An aspartate on a loop of the target, a UBC core domain-containing protein, lies among hydrogen-bond donors from CDR2 of the starting nanobody, while CDR3 rests against nearby helices. Every structure and binding effect described here is computed rather than measured.

Target sequence: MPPMPLHVTSFKPGSLDYTSLPQLPLPPWCTPQAQRALGREMDRMQKVQGDTPLSELGWYIDFTRMDNMCQWIVELHSFDRTLPLAADMERLGVQSIVCELRFGADYPMSPPLVRVIRPRFVPFLQGGGGNVTSGGAMCLELLTSTGWLPAYQIDAVLLQVRLAISATDRPARLDARNVHKDYGVAEAFDAYKRAAVTHGWKVPEDMQKRMTF

Starting nanobody: QVQLVESGGGLVQAGGSLRLSCAVSGRTFRESAIGWFRQAPGKEREFVATISRTGGIILYADSVKGRFTISRDTAKNMVFLQMNSLKIEDTALYYCAVIKRVSFTGPPSTDSVAYWGQGTQVTVSS

Backbone model:
């Protein structure tokens, strides 16, 4: 009998209720130039997703539900079972970390805002980690004007986010008491800005417009 | 159980207009991108237009841009294809489709379709 084929958490695509997620109107900040660049990324990533086992990919997008080129919903999944996060996910019945990406008017010259919508993580001051800010935003150098390069592919960005969440020096833990409570975009934006200031990283000039919700 | 029912086809003179309708089952309508494809005699089925779930993303085949308009009515669970300035080469069986693999930059293939309607015939005469 072969060993268990996966050393990662379970994930079943198609279970996410998209009506429970932020639905921004037709893109108020997404320029035709940004839409063309994002469309190329969407087509490429849809092919990658179709050609790769999901457990190896670790991200999932339902491209048939994409309705706003500047607002993506992504599920991060299939985390290594040796991580404390993975144990929390299995114990609490969480199959994916639901993320939102918001692209600004200057894309591809500006990075996306990447934030967790759900589940909530234990805050840093209460022993949490995983590079998830108190408001759910992912503030990594590549996601700021300081470290962003226009040539970055969005699935490579998602890999960096996965690696940040999977950090072992300060392990991520899920907040069991609040696991079903969503992060708001305002708290994410505030936490992103505080983290960028703390690290000396520049916030993109088009970031404020992305708070429309 | 997905249902797609097309209507509005018929005979029209070149230069004329027709409006095609597609009734889509309720949850599938609200949750899916919908497209129109067409098949002329002796040819493969080809892409005409797609519209995303709420209409935020719309694509057209180059051959119909500026002449055809796709739209949706959420209250009626309907998708429409308004066809203006019709040409003889627009003669085809037109299909409504639920899209499983969308294209964001160019025409999707028929392999991108999850469910097809029965089709409605459009015939353009000189």
């Amino acid at each position: 009998m072969p060993p268990m084929p996966l050393h990662v958490t379970s994930f079943k695509p198609g279970s996410l209720d998209y009506t429970s997620l932020p639905q921004l109107p037709l893109p108020p900040w997404c320029t035709p130039q940004a839409q063309r660049a994002l469309g190329r990324e969407m087509d490429r990533m849809q092919k990658v997703q179709g050609d790769t086992p999901l457990s190896e990919l670790g991200w999932y997008i339902d491209f048939t539900r994409m309705d706003n080129m500047c607002q993506w919903i992504v599920e991060l999944h299939s985390f290594d079972r040796t991580l404390p996060l993975a144990a929390d996910m299995e114990r609490l019945g969480v199959q994916s970390i639901v993320c939102e990406l918001r692209f600004g008017a200057d894309y591809p010259m500006s990075p996306p805002l990447v934030r967790v919508i759900r589940p909530r993580f234990v805050p840093f001051l209460q022993g949490g980690g995983g590079n998830v800010t108190s408001g759910g935003a992912m503030c990594l150098e590549l996601l700021t004007s300081t470290g962003w390069l226009p040539a970055y592919q969005i699935d490579a960005v998602l890999l960096q986010v996965r690696l940040a969440i999977s950090a072992t020096d300060r392990p991520a833990r899920l907040d069991a008491r609040n696991v079903h409570k969503d992060y708001g975009v305002a708290e994410a934006f505030d936490a992103y800005k505080r983290a960028a200031v703390t690290h000396g990283w520049k916030v993109p000039e088009d970031m404020q417009k992305r708070m429309t919700f | 159980q997905v249902q797609l029912v097309e209507s509005g086809g018929g005979l029209v003179q070149a230069g004329g207009s027709l409006r095609l309708s597609c009734a889509v089952s309720g949850r599938t309508f609200r949750e899916s991108a919908i497209g129109w494809f067409r098949q002329a005699p002796g040819k493969e089925r080809e892409f005409v237009a797609t519209i995303s779930r709420t209409g935020g993303i719309i694509l057209y085949a180059d051959s119909v841009k500026g002449r055809f308009t796709i739209s949706r009515d959420t209250a009626k669970n309907m998708v429409f294809l308004q066809m203006n300035s019709l040409k003889i080469e627009d003669t085809a069986l037109y299909y409504c489709a639920v899209i499983k693999r969308v294209s964001f930059t160019g025409p999707p293939s028929t392999d991108s379709v999850a469910y097809w309607g029965q089709g409605t015939q459009v015939t353009v005469s000189s």

Residues are numbered sequentially along each chain, not by an antibody scheme, which makes that aspartate Asp67.

## Step 1: R101V

R101V puts valine in place of the binder's Arg101, a CDR3 residue that grazes target Gln46. The resulting complex is predicted to be about as tight as the starting one, and the edit is dropped. Valine makes the same marginal contact, suggesting that the positive charge contributes little.

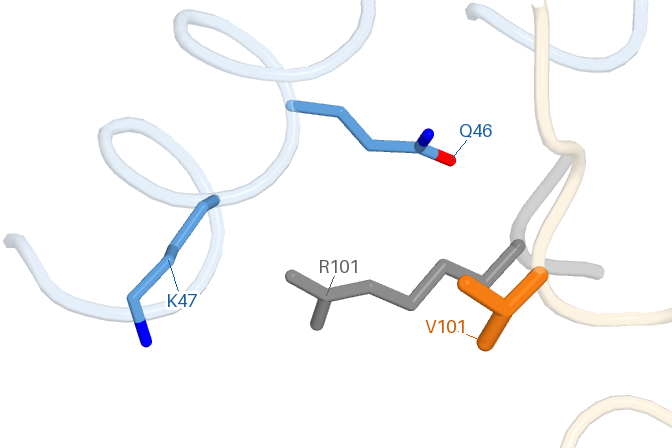
R101V near target Gln46 and Lys47, with the old side chain gray, the new one orange and target residues blue. Only one of the repeated predictions is pictured each time, with dashes for its possible hydrogen bonds; a bond that most other predictions lack is treated as absent in the text.

## Step 2: R101Y

R101Y exchanges the same arginine beside target Gln46 for an aromatic residue. Our model estimates that binding is essentially unchanged, so arginine stays. Tyrosine also just brushes Gln46, while binder Val102 loses its packing against target Phe63. Position 101 seems too peripheral for its chemistry to matter much.

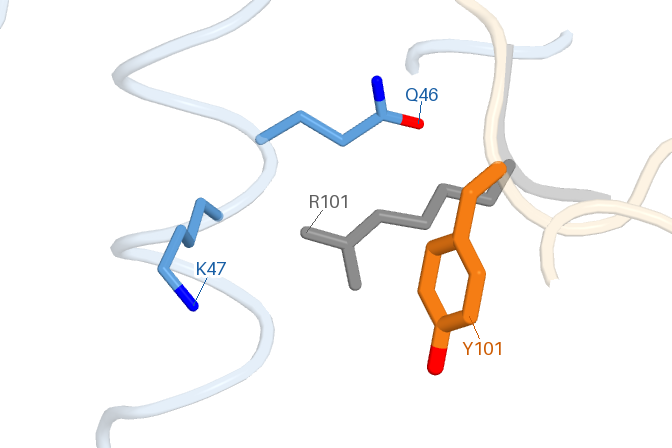
R101Y beside target Gln46 and Lys47.

## Step 3: I57T

I57T places a smaller, polar side chain at Ile57 in CDR2, which rests against target Asp67 and Met69. The edit is predicted to impair binding and is discarded. No reliable pose emerges, but threonine plausibly offers the methionine too little nonpolar surface.

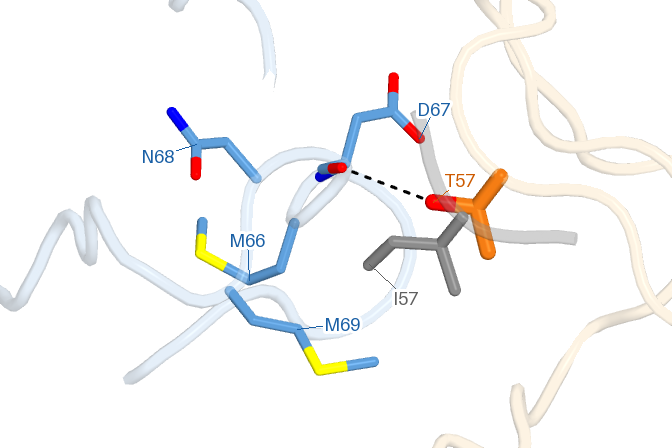
I57T with target loop residues Met66 to Met69.

## Step 4: F104L

F104L removes the ring of Phe104 in CDR3. This residue nestles among target Gly39, Met42, Asp43, Phe63, Met66 and Met69, and forms a backbone hydrogen bond with Asp43. Compared with the best design so far, the variant shows a large loss of predicted affinity and is set aside. Its placement is uncertain, though leucine probably cannot fill this largely hydrophobic pocket as a flat ring does.

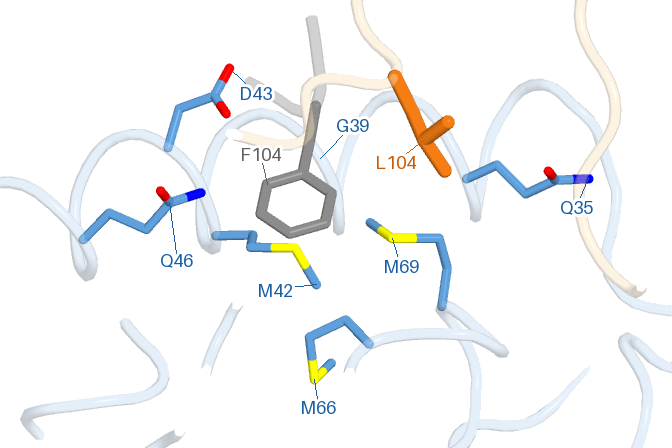
F104L among target residues including Met42, Asp43, Met66 and Met69.

## Step 5: G55N

G55N adds a side chain to Gly55 in CDR2, at the fringe of target Asp67. The modelled complex is likely looser, so glycine stays. There is no dependable pose to explain why, although the turn may need glycine's backbone freedom.

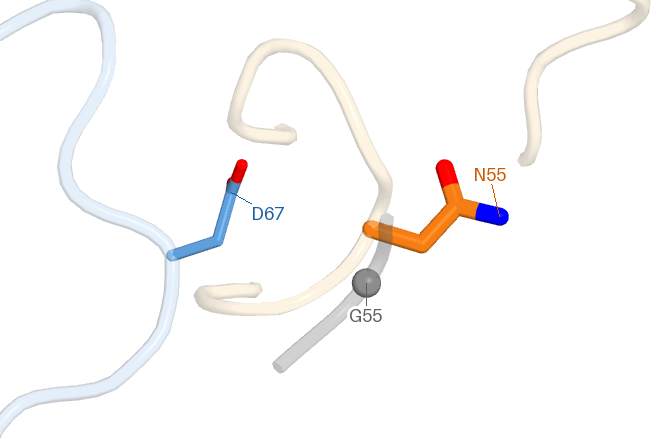
G55N next to target Asp67.

## Step 6: F104Y

F104Y adds a hydroxyl to the binder ring that sits among the target's methionines and Phe63. Our model estimates that binding falls sharply, and phenylalanine is retained. The variant cannot be placed with confidence. Taken with leucine, it suggests a pocket that needs filling but has little room for a polar tip.

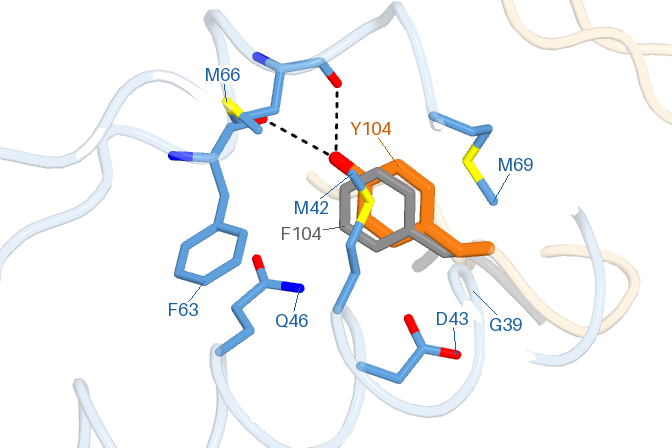
F104Y among target residues including Met42, Phe63, Met66 and Met69.

## Step 7: I99L

I99L moves the side-chain branch of Ile99, a CDR3 residue with no persistent target contact. The edit is predicted to improve binding and becomes part of the best design so far. Leu99 just reaches target Thr64, and binder Arg53 now leans on target Asp67. So light a direct contact suggests that the benefit may come from how the loops settle.

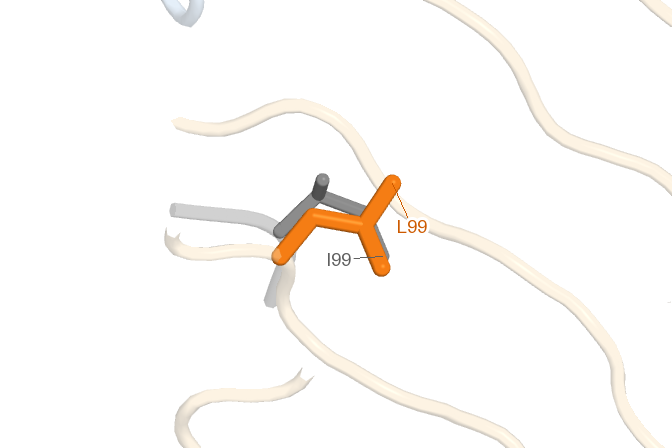
I99L, with no target residue near enough to draw.

## Step 8: R30S and P107G

R30S removes a charge from CDR1, and P107G frees the backbone in CDR3. Neither original residue steadily contacts the target. Compared with the best design so far, the binder carrying both shows a gain in predicted affinity, and both are carried forward. The new residues also lack steady contacts, so the interface does not explain the gain, and neither edit can be credited alone.

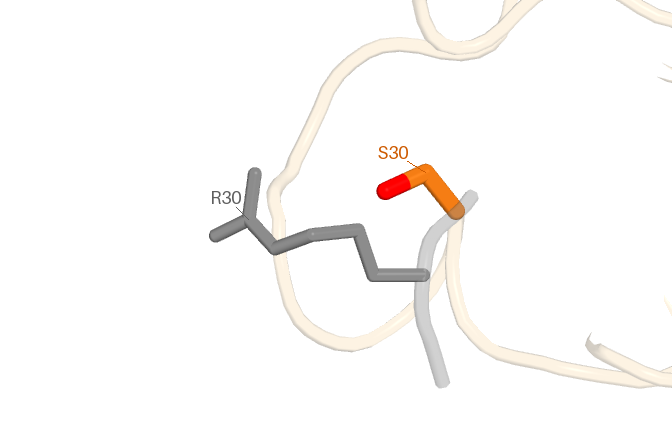
R30S, with no target residue within drawing range.

## Step 9: S52R and F104M

S52R enlarges Ser52 in CDR2, which lies against target Asp67 and hydrogen-bonds to it, while F104M puts a flexible chain in place of the ring in the hydrophobic pocket. The complex is predicted to be far looser, and neither edit is kept. No trustworthy pose is available. Arginine may crowd the aspartate and methionine may underfill the pocket, but their effects cannot be separated.

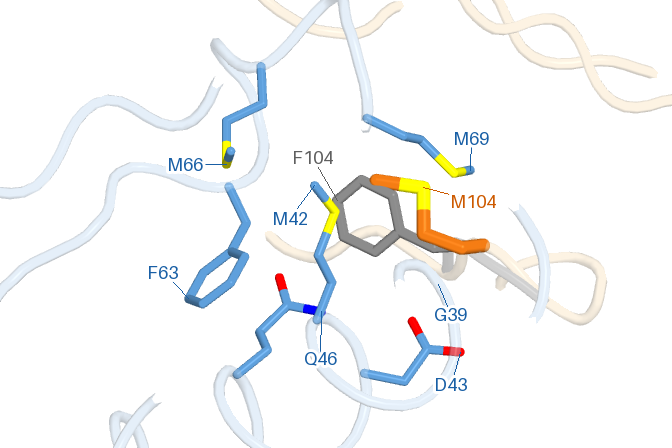
F104M among target residues including Met42, Phe63, Met66 and Met69.

## Step 10: I57E

I57E introduces a negative charge at binder Ile57, which now lies along target Met66, Asp67, Asn68 and Met69. Our model estimates greatly diminished binding, so isoleucine stays. The new contacts are unresolved. Like threonine, glutamate probably sacrifices hydrophobic packing, and it may also repel Asp67.

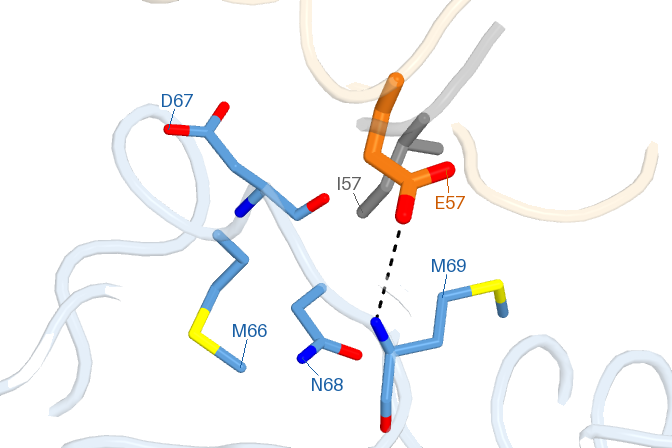
I57E alongside target Met66 to Met69.

## Step 11: G56A

G56A adds a methyl group to Gly56 in CDR2, which only skims target Asp67. The edit is predicted to impair binding severely and is dropped. Alanine presses against Asp67, but packing is lost between binder Ser52 and that aspartate, and between binder Ile57 and target Met66. The methyl appears to gain its contact by unseating its neighbours.

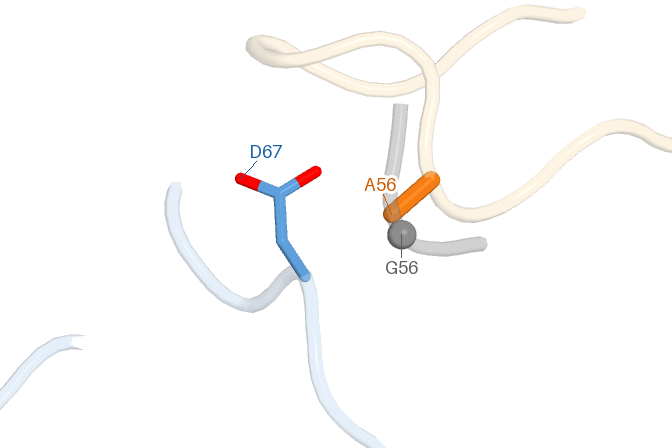
G56A beside target Asp67.

## Step 12: G106F

G106F installs a large ring at Gly106 in CDR3, in glancing contact with target Asp43. Compared with the best design so far, predicted affinity is about the same, and glycine is retained. Phe106 also only grazes Asp43, although binder Thr105 gains packing there. The ring probably finds no surface to bury.

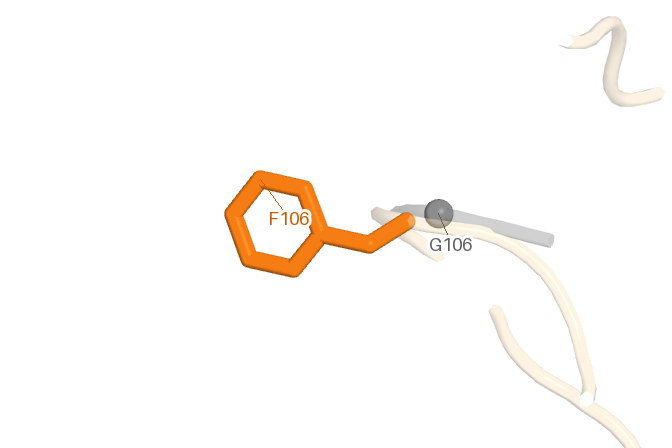
G106F, with no target residue close enough to show.

## Step 13: S52A

S52A removes the hydroxyl from binder Ser52, a hydrogen-bond partner of target Asp67. The modelled complex is likely much looser, so serine stays. Alanine still sits against Asp67, but the hydrogen bond disappears and the binder shifts. That bond therefore seems to help hold CDR2 in register.

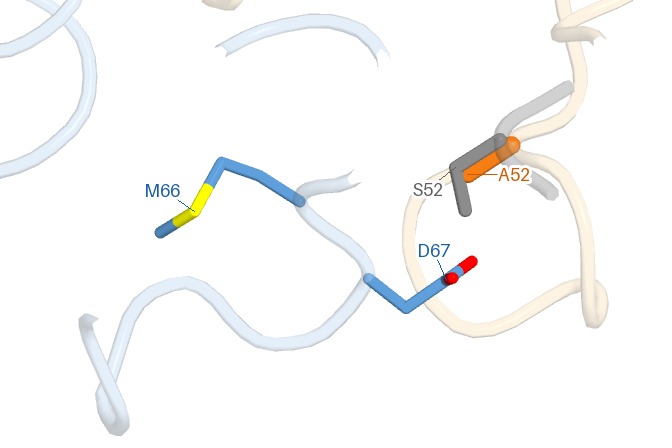
S52A with target Met66 and Asp67.

## Step 14: A33F

A33F enlarges Ala33 in CDR1, which scarcely reaches target Thr64. Our model estimates that the edit boosts binding, and it is carried forward. Phe33 lies against Thr64, probably filling space that alanine leaves open.

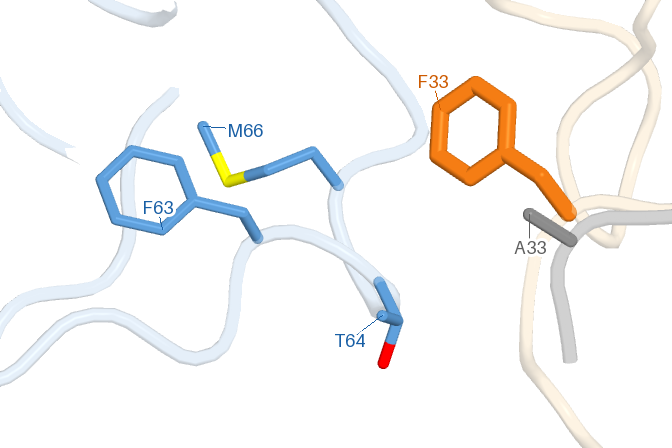
A33F near target Phe63, Thr64 and Met66.

## Step 15: I57Y

I57Y puts a bulky aromatic residue at binder Ile57, which contacts target Met66, Asp67 and Met69. The edit is predicted to weaken binding greatly and is discarded. Of those partners, tyrosine keeps only Met69. Binder Phe33 gains contact with target Met66, but binder Arg53 comes close to the like charge of target Arg65. With threonine and glutamate, this result suggests that the position needs both moderate size and nonpolar character.

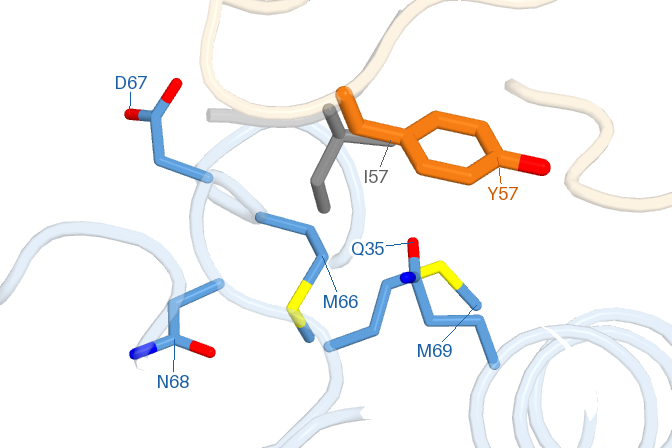
I57Y with target Gln35 and Met66 to Met69.

## What the predictions favor

The best design overall carries R30S, A33F, I99L and P107G. It is predicted to bind far better than the start, with a confidently modelled interface.

Final nanobody: QVQLVESGGGLVQAGGSLRLSCAVSGRTFSESFIGWFRQAPGKEREFVATISRTGGIILYADSVKGRFTISRDTAKNMVFLQMNSLKIEDTALYYCAVLKRVSFTGGPSTDSVAYWGQGTQVTVSS

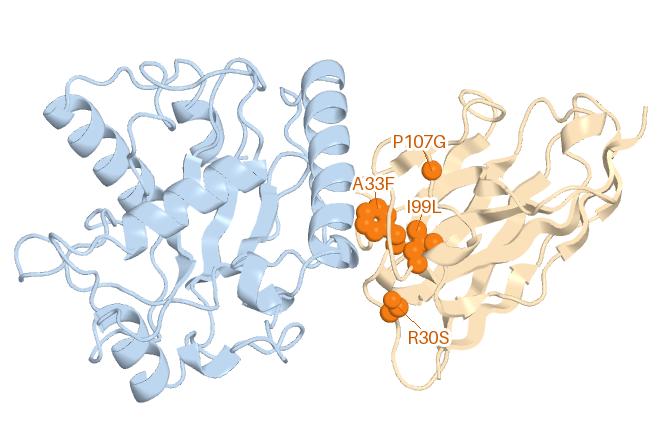
The final complex, with the target pale blue, the binder pale orange and side chains that differ from the start as orange spheres.

The predictions favor a binder built around the target's hydrophobic pocket and its Asp67 loop. For the pocket, they prefer phenylalanine at binder position 104 to leucine or tyrosine. On either side, binder Val102 lies against target Phe63 and Thr64 with a backbone hydrogen bond to Gln46, and binder Thr105 hydrogen-bonds to target Asp43.

At target Asp67, the favored arrangement has small hydroxyl donors at binder positions 52 and 54 and a salt bridge from Arg53, although only the serine is tested directly. It also keeps glycines at 55 and 56 and a medium-sized aliphatic residue, isoleucine, at 57. In CDR1, a ring at 33 covers target Thr64, and binder Glu31 pairs with target Arg65 in the final model.

Leucine at binder position 99 and the Ser30 and Gly107 pair are favored for less evident reasons, while the edits tried at 101 and 106 make little difference. The predictions argue against altering the pocket ring, removing the hydroxyl at 52, adding side chains to the CDR2 glycines, or bringing polarity, negative charge or bulk to 57.